# Mutating an antibody Fv against a Bacteroidota IPExxxVDY family protein

The starting design is an antibody Fv whose heavy and light loops sit across a patch of helix, strand and loop on an IPExxxVDY family protein from Bacteroidota. All structures here are modelled, and every binding outcome is a prediction drawn from them, not a measurement.

Target: MLITGLVSPLPAYRIAWRLNKTLSIRLVRKDDIQLQDKEAVASFPMFSCRQPITHTVYYLIGNRSEGSIYCTSLKMVDYIFLLKGTYYNDRPEDHRNIFRSLEEIQAVIPVAASSIKQKDLFQF

Starting design: VH: QVQLQQPGAELVKPGASVKVSCKASGYDLTSDNIYWVKQRPGQGLEWIGRILFYSGSTNYNQKFKGKATLTVDKSSSTAYMQLSSLTSEDSAVYYCAIVDDNLYGTMDYWGQGTSVTVSS VL: DIVMTQSQKFMSTSVGDRVSVTCKASQNVRGFLAWYQQKPGQSPKALIYSADNRLSGVPDRFTGSGSGTDFTLTISNVQSEDLAEYFCQQGLNIPFTFGAGTKLELK

Backbone model:
Amino acid sequence: MLITGLVSPLPAYRIAWRLNKTLSIRLVRKDDIQLQDKEAVASFPMFSCRQPITHTVYYLIGNRSEGSIYCTSLKMVDYIFLLKGTYYNDRPEDHRNIFRSLEEIQAVIPVAASSIKQKDLFQF
Amino acid sequence: QVQLQQPGAELVKPGASVKVSCKASGYDLTSDNIYWVKQRPGQGLEWIGRILFYSGSTNYNQKFKGKATLTVDKSSSTAYMQLSSLTSEDSAVYYCAIVDDNLYGTMDYWGQGTSVTVSS
Amino acid sequence: DIVMTQSQKFMSTSVGDRVSVTCKASQNVRGFLAWYQQKPGQSPKALIYSADNRLSGVPDRFTGSGSGTDFTLTISNVQSEDLAEYFCQQGLNIPFTFGAGTKLELK
């Protein structure tokens, strides 16, 4: 899977809309991802869509919710863009270069899956 | 060794245009933004805009829209900034800089600066 | 635009002293704060990114701290080569903006 961090001040629905237009995909809001944060459960927005032709599933995950952080290795990141599938494994920069051109995106962070200490984060 | 090479000085007349080059060596710019910064004597630094080297896509500080035009030439690993309709307010040192994505908007490599002087 | 304020334009110090350069953002920039050093006739040099991370090759006497709106660059054991101008910069929102600078001078 390919992981990219996005920094943006905009709300999740605005980022999802922009990515849908730019990538010609159809991210749709799904049930929030729940994560145990000490004694409380934190909820993080998630959008996804399936691209059957490339056998790829796209995810956009809110990394910050009411003081909680989903992926603590990426505390400066607002959104996690996640690809599940193998089609893009040898072209990781294709989407990232598009994101770098967007005014709404202040920074684009390539992330190696092996660098994520929280191994269960992306098991959905 | 990363190096960003800029011309040292440009002397130009009011109303003219100038094109400042920024040539990279020792570095693959493909996935990087090139940032441009203005510094006037006794005044702070102003961010002009950025250009993604791969696509030529630009984002400008609104203050510099219509004044500055950013372009790239992939074959020569060179970024350009053109300043149009020059006035004395455009006399400054202009820097190009590279921003690594992992540094969250921090400019870690700077050109030497180009001193643009607008005089009649 | 986010206004970055460095309230001290000049600071006088002696070699071996500890000095702190401050920077205040007009709104919460979280940790998206860089510090630069500029010596006369030179381009700026990045010292600190993400508020508290030194770039490679920056001496460990330079320490960044703060978050949100209030940030500090601390120079412990000031050396003569540290006499320069220091700028903060926010990297959260376009346009990226800089403080007006603080010049560190020898007493």

Numbering is sequential along each chain. Antibody residues are marked heavy or light, and unmarked residues are the target's.

Heavy S31, L52, Y54 and S57 gather at the target helix carrying N97, R100 and S101, while heavy R50 and heavy N59 reach the loop beyond it. Heavy D101 forms a salt bridge with R100. Heavy Y104 and light F32 cover a hydrophobic patch around V7 and M76, light R30 pairs with D78, and light I94 rests on Q106.

## Step 1: light I94->R

Light I94, in CDR-L3, packs against Q106 and hydrogen bonds to it through its own backbone. Arginine here is predicted to be helpful, and the variant becomes the running best.

Light R94 only grazes R100, L102, I105 and Q106. Heavy R50 moves its hydrogen bond from the backbone of I105 to that of R100, heavy S31 loses its bond to N97, and heavy N59 leaves E103. These contacts do not readily explain the gain.

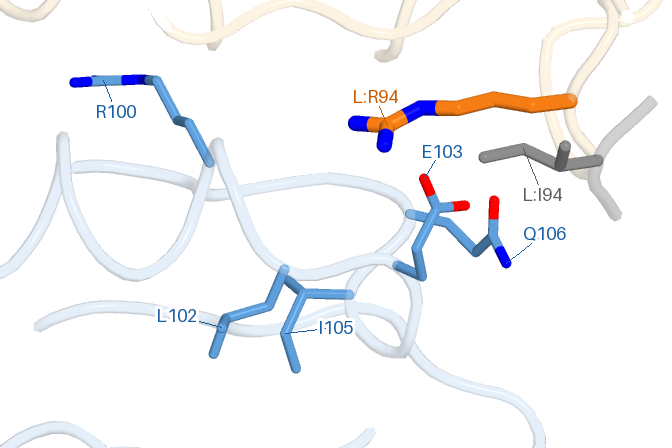
Light I94->R near R100, I105 and Q106, with the old side chain gray, the new one orange and target residues blue. Throughout, dashed lines are the polar contacts of just the one model drawn; the discussion ignores those that don't recur across predictions.

## Step 2: light N93->R

The neighbouring light N93 just brushes Q106. Its mutation to arginine is predicted to be harmless, and the running best stays as it is. The longer side chain reaches P9, a contact that seems to add little.

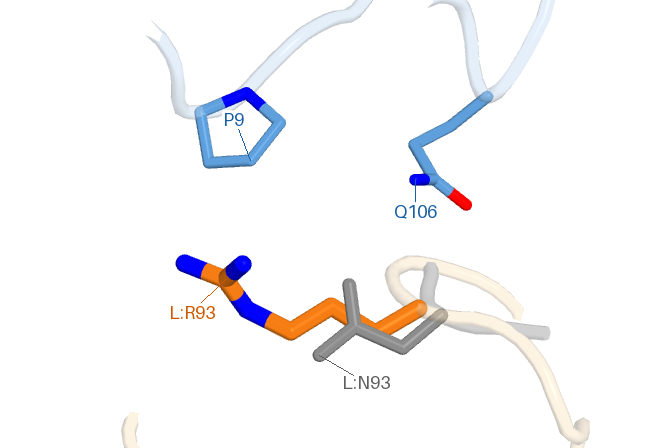
Light N93->R beside P9 and Q106.

## Step 3: heavy L52->M / light F32->I

Heavy L52 lies against R100 and S101, and light F32 against V7 and M76. With both replaced, the design is far less likely to bind, by the model, and the pair is dropped.

No reliable pose emerges. Isoleucine may cover the hydrophobic patch less well than a flat ring, or flexible methionine may fit the helix poorly, but their effects cannot be separated.

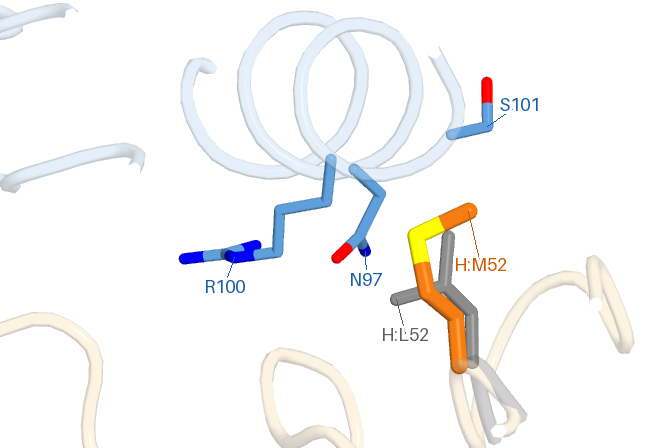
Heavy L52->M laid onto the earlier design's pose, near N97, R100 and S101.

## Step 4: light R30->Q

Light R30, in CDR-L1, forms a salt bridge with D78 and a hydrogen bond to the M76 backbone, though it sits near the like-charged R64. With glutamine, the modelled interaction gets much weaker, so arginine stays.

The model cannot place this variant with confidence. Pairing with D78 probably outweighs any repulsion from R64.

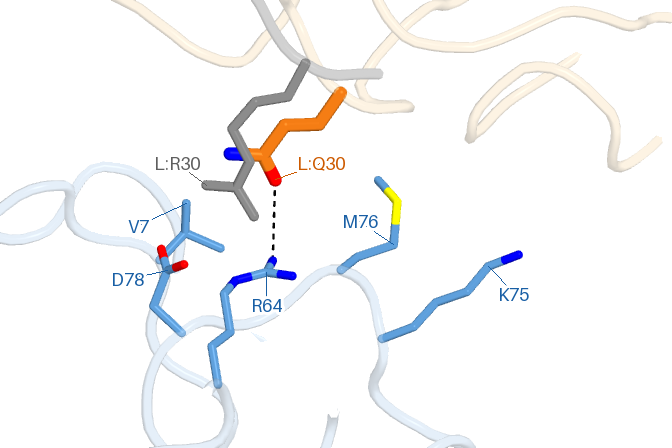
Light R30->Q with R64, M76 and D78.

## Step 5: light R30->Y

Tyrosine now replaces the same arginine that holds D78 and the M76 backbone. The mutation is predicted to be severely damaging and is discarded.

Again the pose is uncertain. Glutamine and tyrosine can both donate hydrogen bonds, which suggests that the site needs arginine's charge and reach.

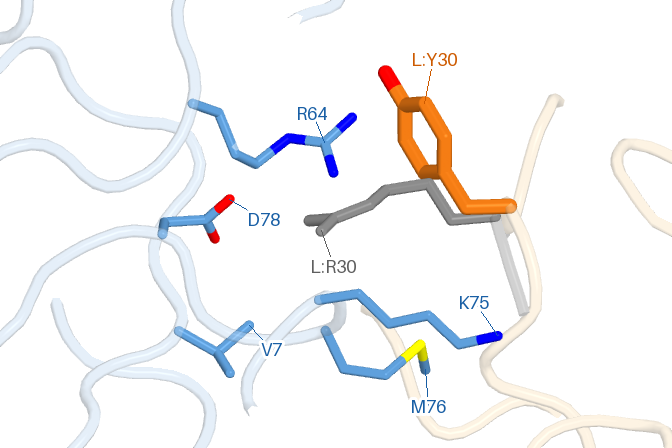
Light R30->Y overlaid on the earlier design's pose, with R64, M76 and D78.

## Step 6: heavy N102->L

Heavy N102, in CDR-H3, makes only glancing contact with I109 and P110. Leucine is predicted to be tolerated, but is not carried forward. It skims the same residues, so the position may be too peripheral for added hydrophobicity to count.

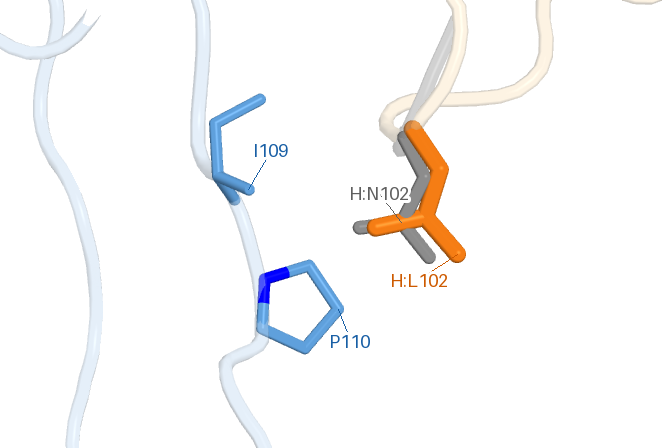
Heavy N102->L next to I109 and P110.

## Step 7: heavy S55->N / heavy S57->T

In CDR-H2 of the running best, heavy S55 has no lasting contact and heavy S57 scarcely meets S101. Together the mutations are predicted to be advantageous, and both are kept.

Heavy N55 hydrogen bonds to S101, heavy T57 packs against it, and heavy S31 regains its bond to N97. A longer polar side chain and an extra methyl group plausibly close a gap at the helix, though neither can be credited alone.

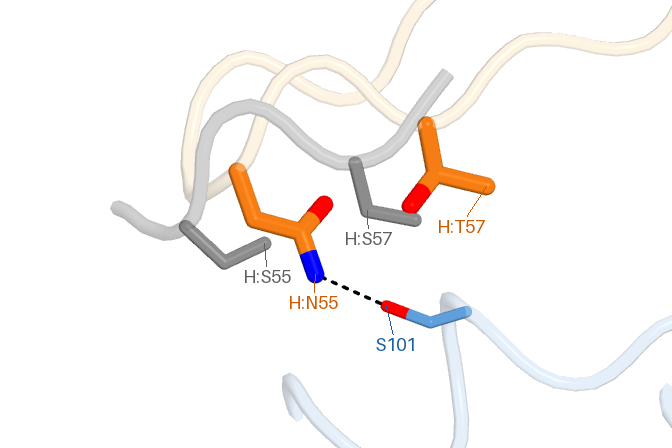
Heavy S55->N / heavy S57->T around S101.

## Step 8: heavy Y104->R / light S50->W

Heavy Y104, in CDR-H3, spans V7, M76 and I109, while light S50, in CDR-L2, grazes M76. The modelled interaction gets weaker with this pair, and neither mutation is retained.

Light W50 settles on M76 and I109, but heavy R104 finds no stable partner and heavy D101 comes away from V108. A charged side chain probably suits this nonpolar patch poorly, although the tryptophan may carry its own cost.

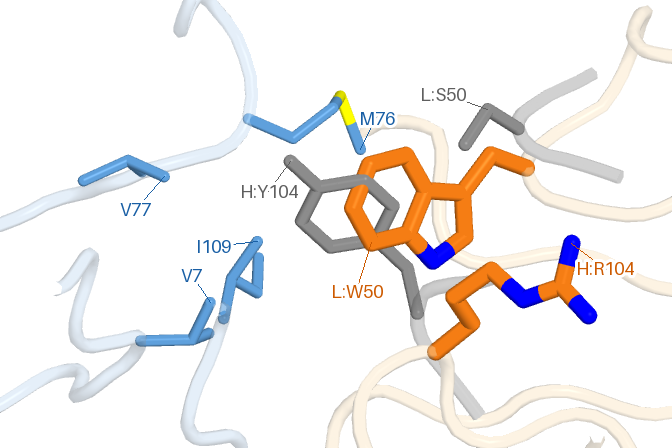
Heavy Y104->R / light S50->W facing V7, M76 and I109.

## Step 9: heavy Y104->M

Here only the tyrosine over V7, M76 and I109 changes. Methionine is predicted to be harmful, so the running best keeps its tyrosine.

Heavy M104 still meets M76 and I109 but misses V7. Hydrophobicity alone appears insufficient, and the ring's breadth and rigidity may matter.

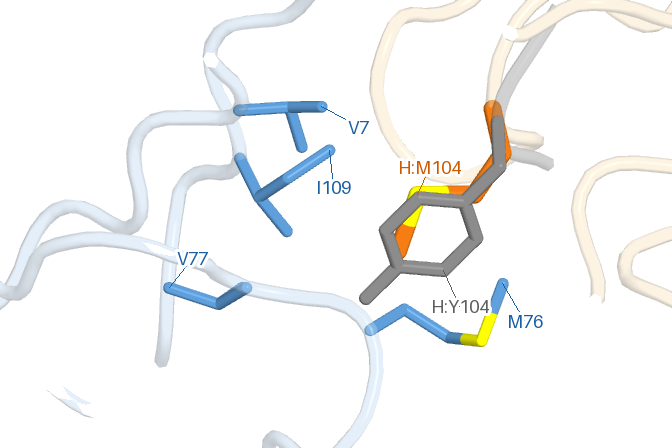
Heavy Y104->M with V7, M76 and I109.

## Step 10: heavy L52->F

Heavy L52 rests on R100 and S101. By the model, the phenylalanine variant is about as likely to bind, and leucine stays.

The ring lies against N97 and R100. Heavy D101 gains contact with A107 but loses both V108 and its salt bridge to R100, so gains and losses may cancel.

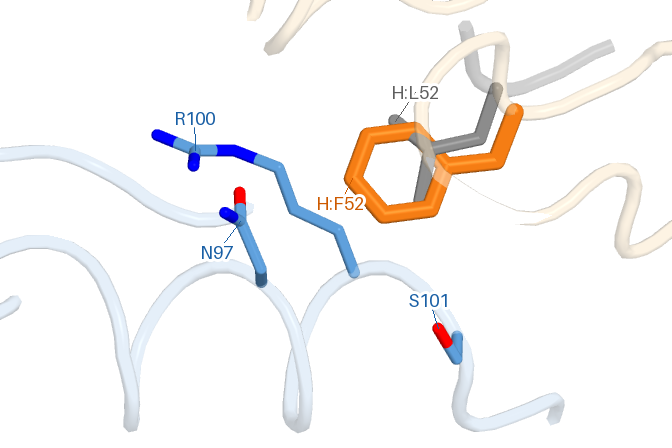
Heavy L52->F beside N97, R100 and S101.

## Step 11: heavy S31->N / light N93->R

Heavy S31, in CDR-H1, hydrogen bonds to N97, and light N93 brushes Q106. The modelled interaction gets stronger, and both mutations join the running best.

Heavy N31 keeps the N97 bond, packs against E93 and bonds to R100 through its own backbone. Light R93 meets P9, and the backbone of light R94 now bonds to Q106. Because light N93->R alone is neutral in step 2, the asparagine is the likelier contributor, though that comparison uses an earlier design.

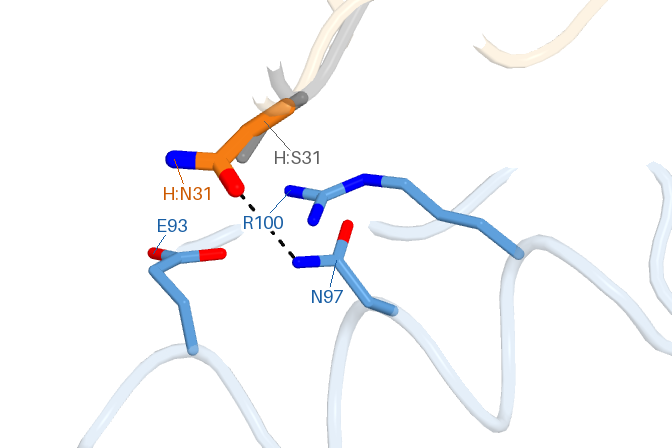
Heavy S31->N with E93, N97 and R100.

## Step 12: heavy R50->H / heavy Y104->N

Heavy R50 hydrogen bonds to the R100 backbone, and heavy Y104 now covers M76 and I109. Replacing both is predicted to be very damaging, and the running best stands.

The variant has no dependable pose. Histidine may be too short to reach the backbone, and asparagine too small and polar for the patch. Either or both could be responsible.

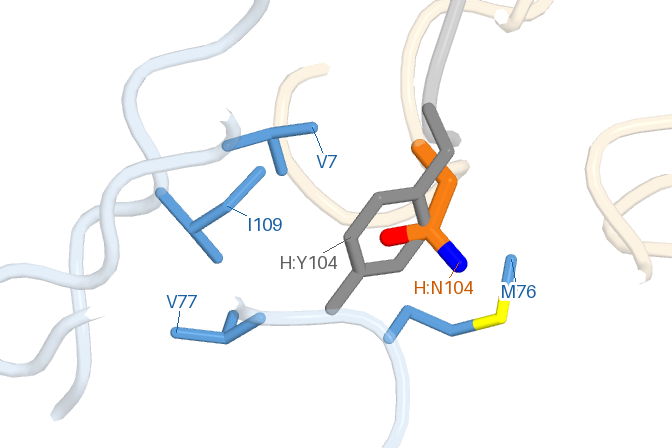
Heavy Y104->N placed on the earlier design's pose, near V7, M76 and I109.

## Step 13: heavy G105->N

Heavy G105, in CDR-H3, makes no consistent contact with the target. Asparagine makes the design more likely to bind, by the model, and is carried forward.

Heavy N105 hydrogen bonds to the Q106 backbone, and light R94 gains a bond to the I105 backbone. The benefit probably comes from satisfying exposed main-chain groups where the target's loop becomes a strand.

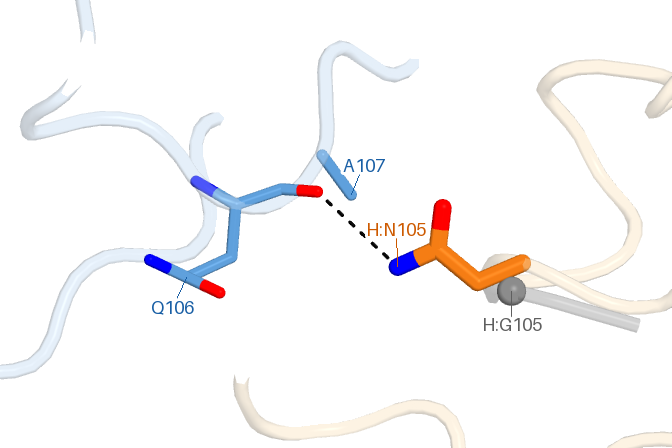
Heavy G105->N next to Q106 and A107.

## Step 14: heavy D101->E

Heavy D101 pairs with R100 and leans on P110. Glutamate is predicted to be harmless but no better, so aspartate remains. Heavy E101 preserves both contacts and adds V108, suggesting that either length of acid fits.

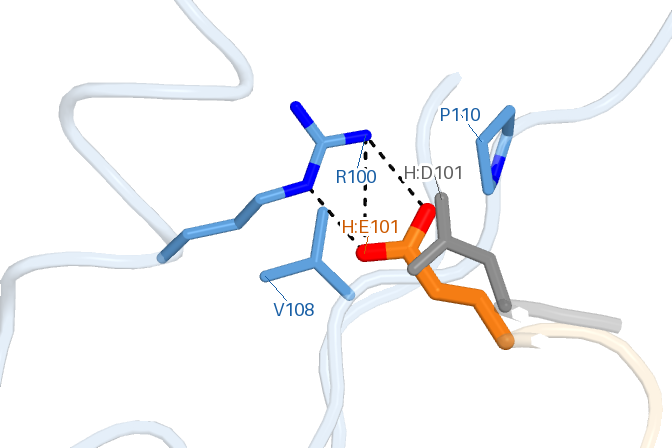
Heavy D101->E with R100, V108 and P110.

## Step 15: heavy Y54->T / heavy Y104->W

Heavy Y54 sits against N97, and heavy Y104 against M76 and I109. The modelled interaction gets far weaker, and the pair is set aside.

Heavy T54 loses touch with the target, while heavy W104 keeps the tyrosine's partners and light R30 adds packing on M76. Uncovering N97 is a plausible cause, but a poor fit of the bulkier tryptophan cannot be excluded.

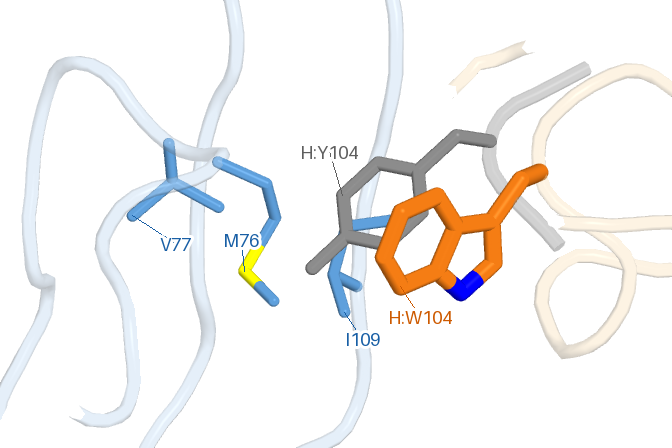
Heavy Y104->W beside M76, V77 and I109.

## Step 16: heavy Y54->F

This mutation removes only the hydroxyl from the ring resting on N97. It is predicted to be tolerated, leaving the running best unchanged. Heavy F54 still covers N97, so the ring seems to supply the contact.

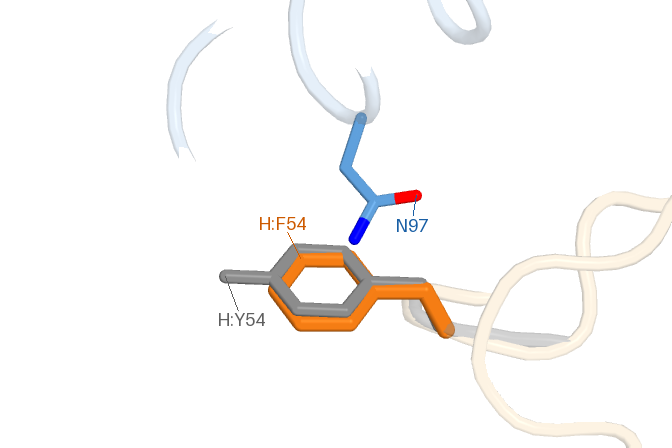
Heavy Y54->F with N97.

## The resulting design

The overall best is the running best from step 13. It carries heavy S31->N / S55->N / S57->T / G105->N and light N93->R / I94->R. By the model, it has a confidently placed interface and is far more likely to bind than the starting design.

Final design: VH: QVQLQQPGAELVKPGASVKVSCKASGYDLTNDNIYWVKQRPGQGLEWIGRILFYNGTTNYNQKFKGKATLTVDKSSSTAYMQLSSLTSEDSAVYYCAIVDDNLYNTMDYWGQGTSVTVSS VL: DIVMTQSQKFMSTSVGDRVSVTCKASQNVRGFLAWYQQKPGQSPKALIYSADNRLSGVPDRFTGSGSGTDFTLTISNVQSEDLAEYFCQQGLRRPFTFGAGTKLELK

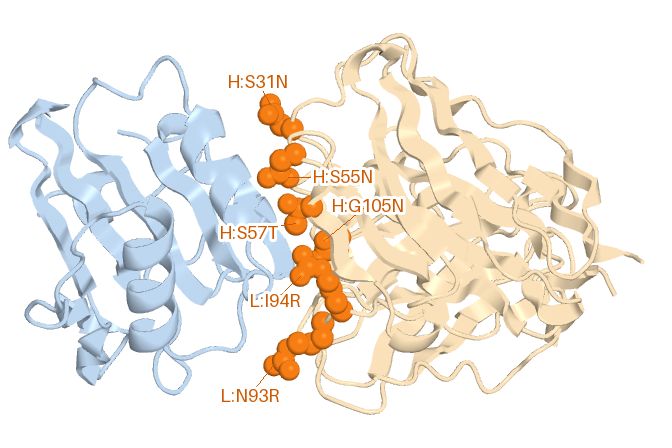
The whole final complex, with the target pale blue, the binder pale orange and side chains that differ from the start as orange spheres.

## What this target wants from a binder

Along the helix, the predictions favor polar side chains a little larger than serine: asparagine at heavy 31, and asparagine with threonine at heavy 55 and 57. Beside them, they accept leucine or phenylalanine at heavy 52, tyrosine or phenylalanine at heavy 54, and either acid at heavy 101 facing R100.

They also favor hydrogen bond donors for the target's backbone, namely asparagine at heavy 105, arginine at light 94 and probably arginine at heavy 50. Light 30 does best with arginine opposite D78. Over V7, M76 and I109, the preference is for aromatic cover from tyrosine at heavy 104 and, less certainly, phenylalanine at light 32. Heavy 102 and light 93 appear permissive.

The predictions argue against neutralising light 30 or putting methionine at heavy 104. Paired mutations also caution against a charged or small polar residue at heavy 104, and against removing the rings at heavy 54 and light 32.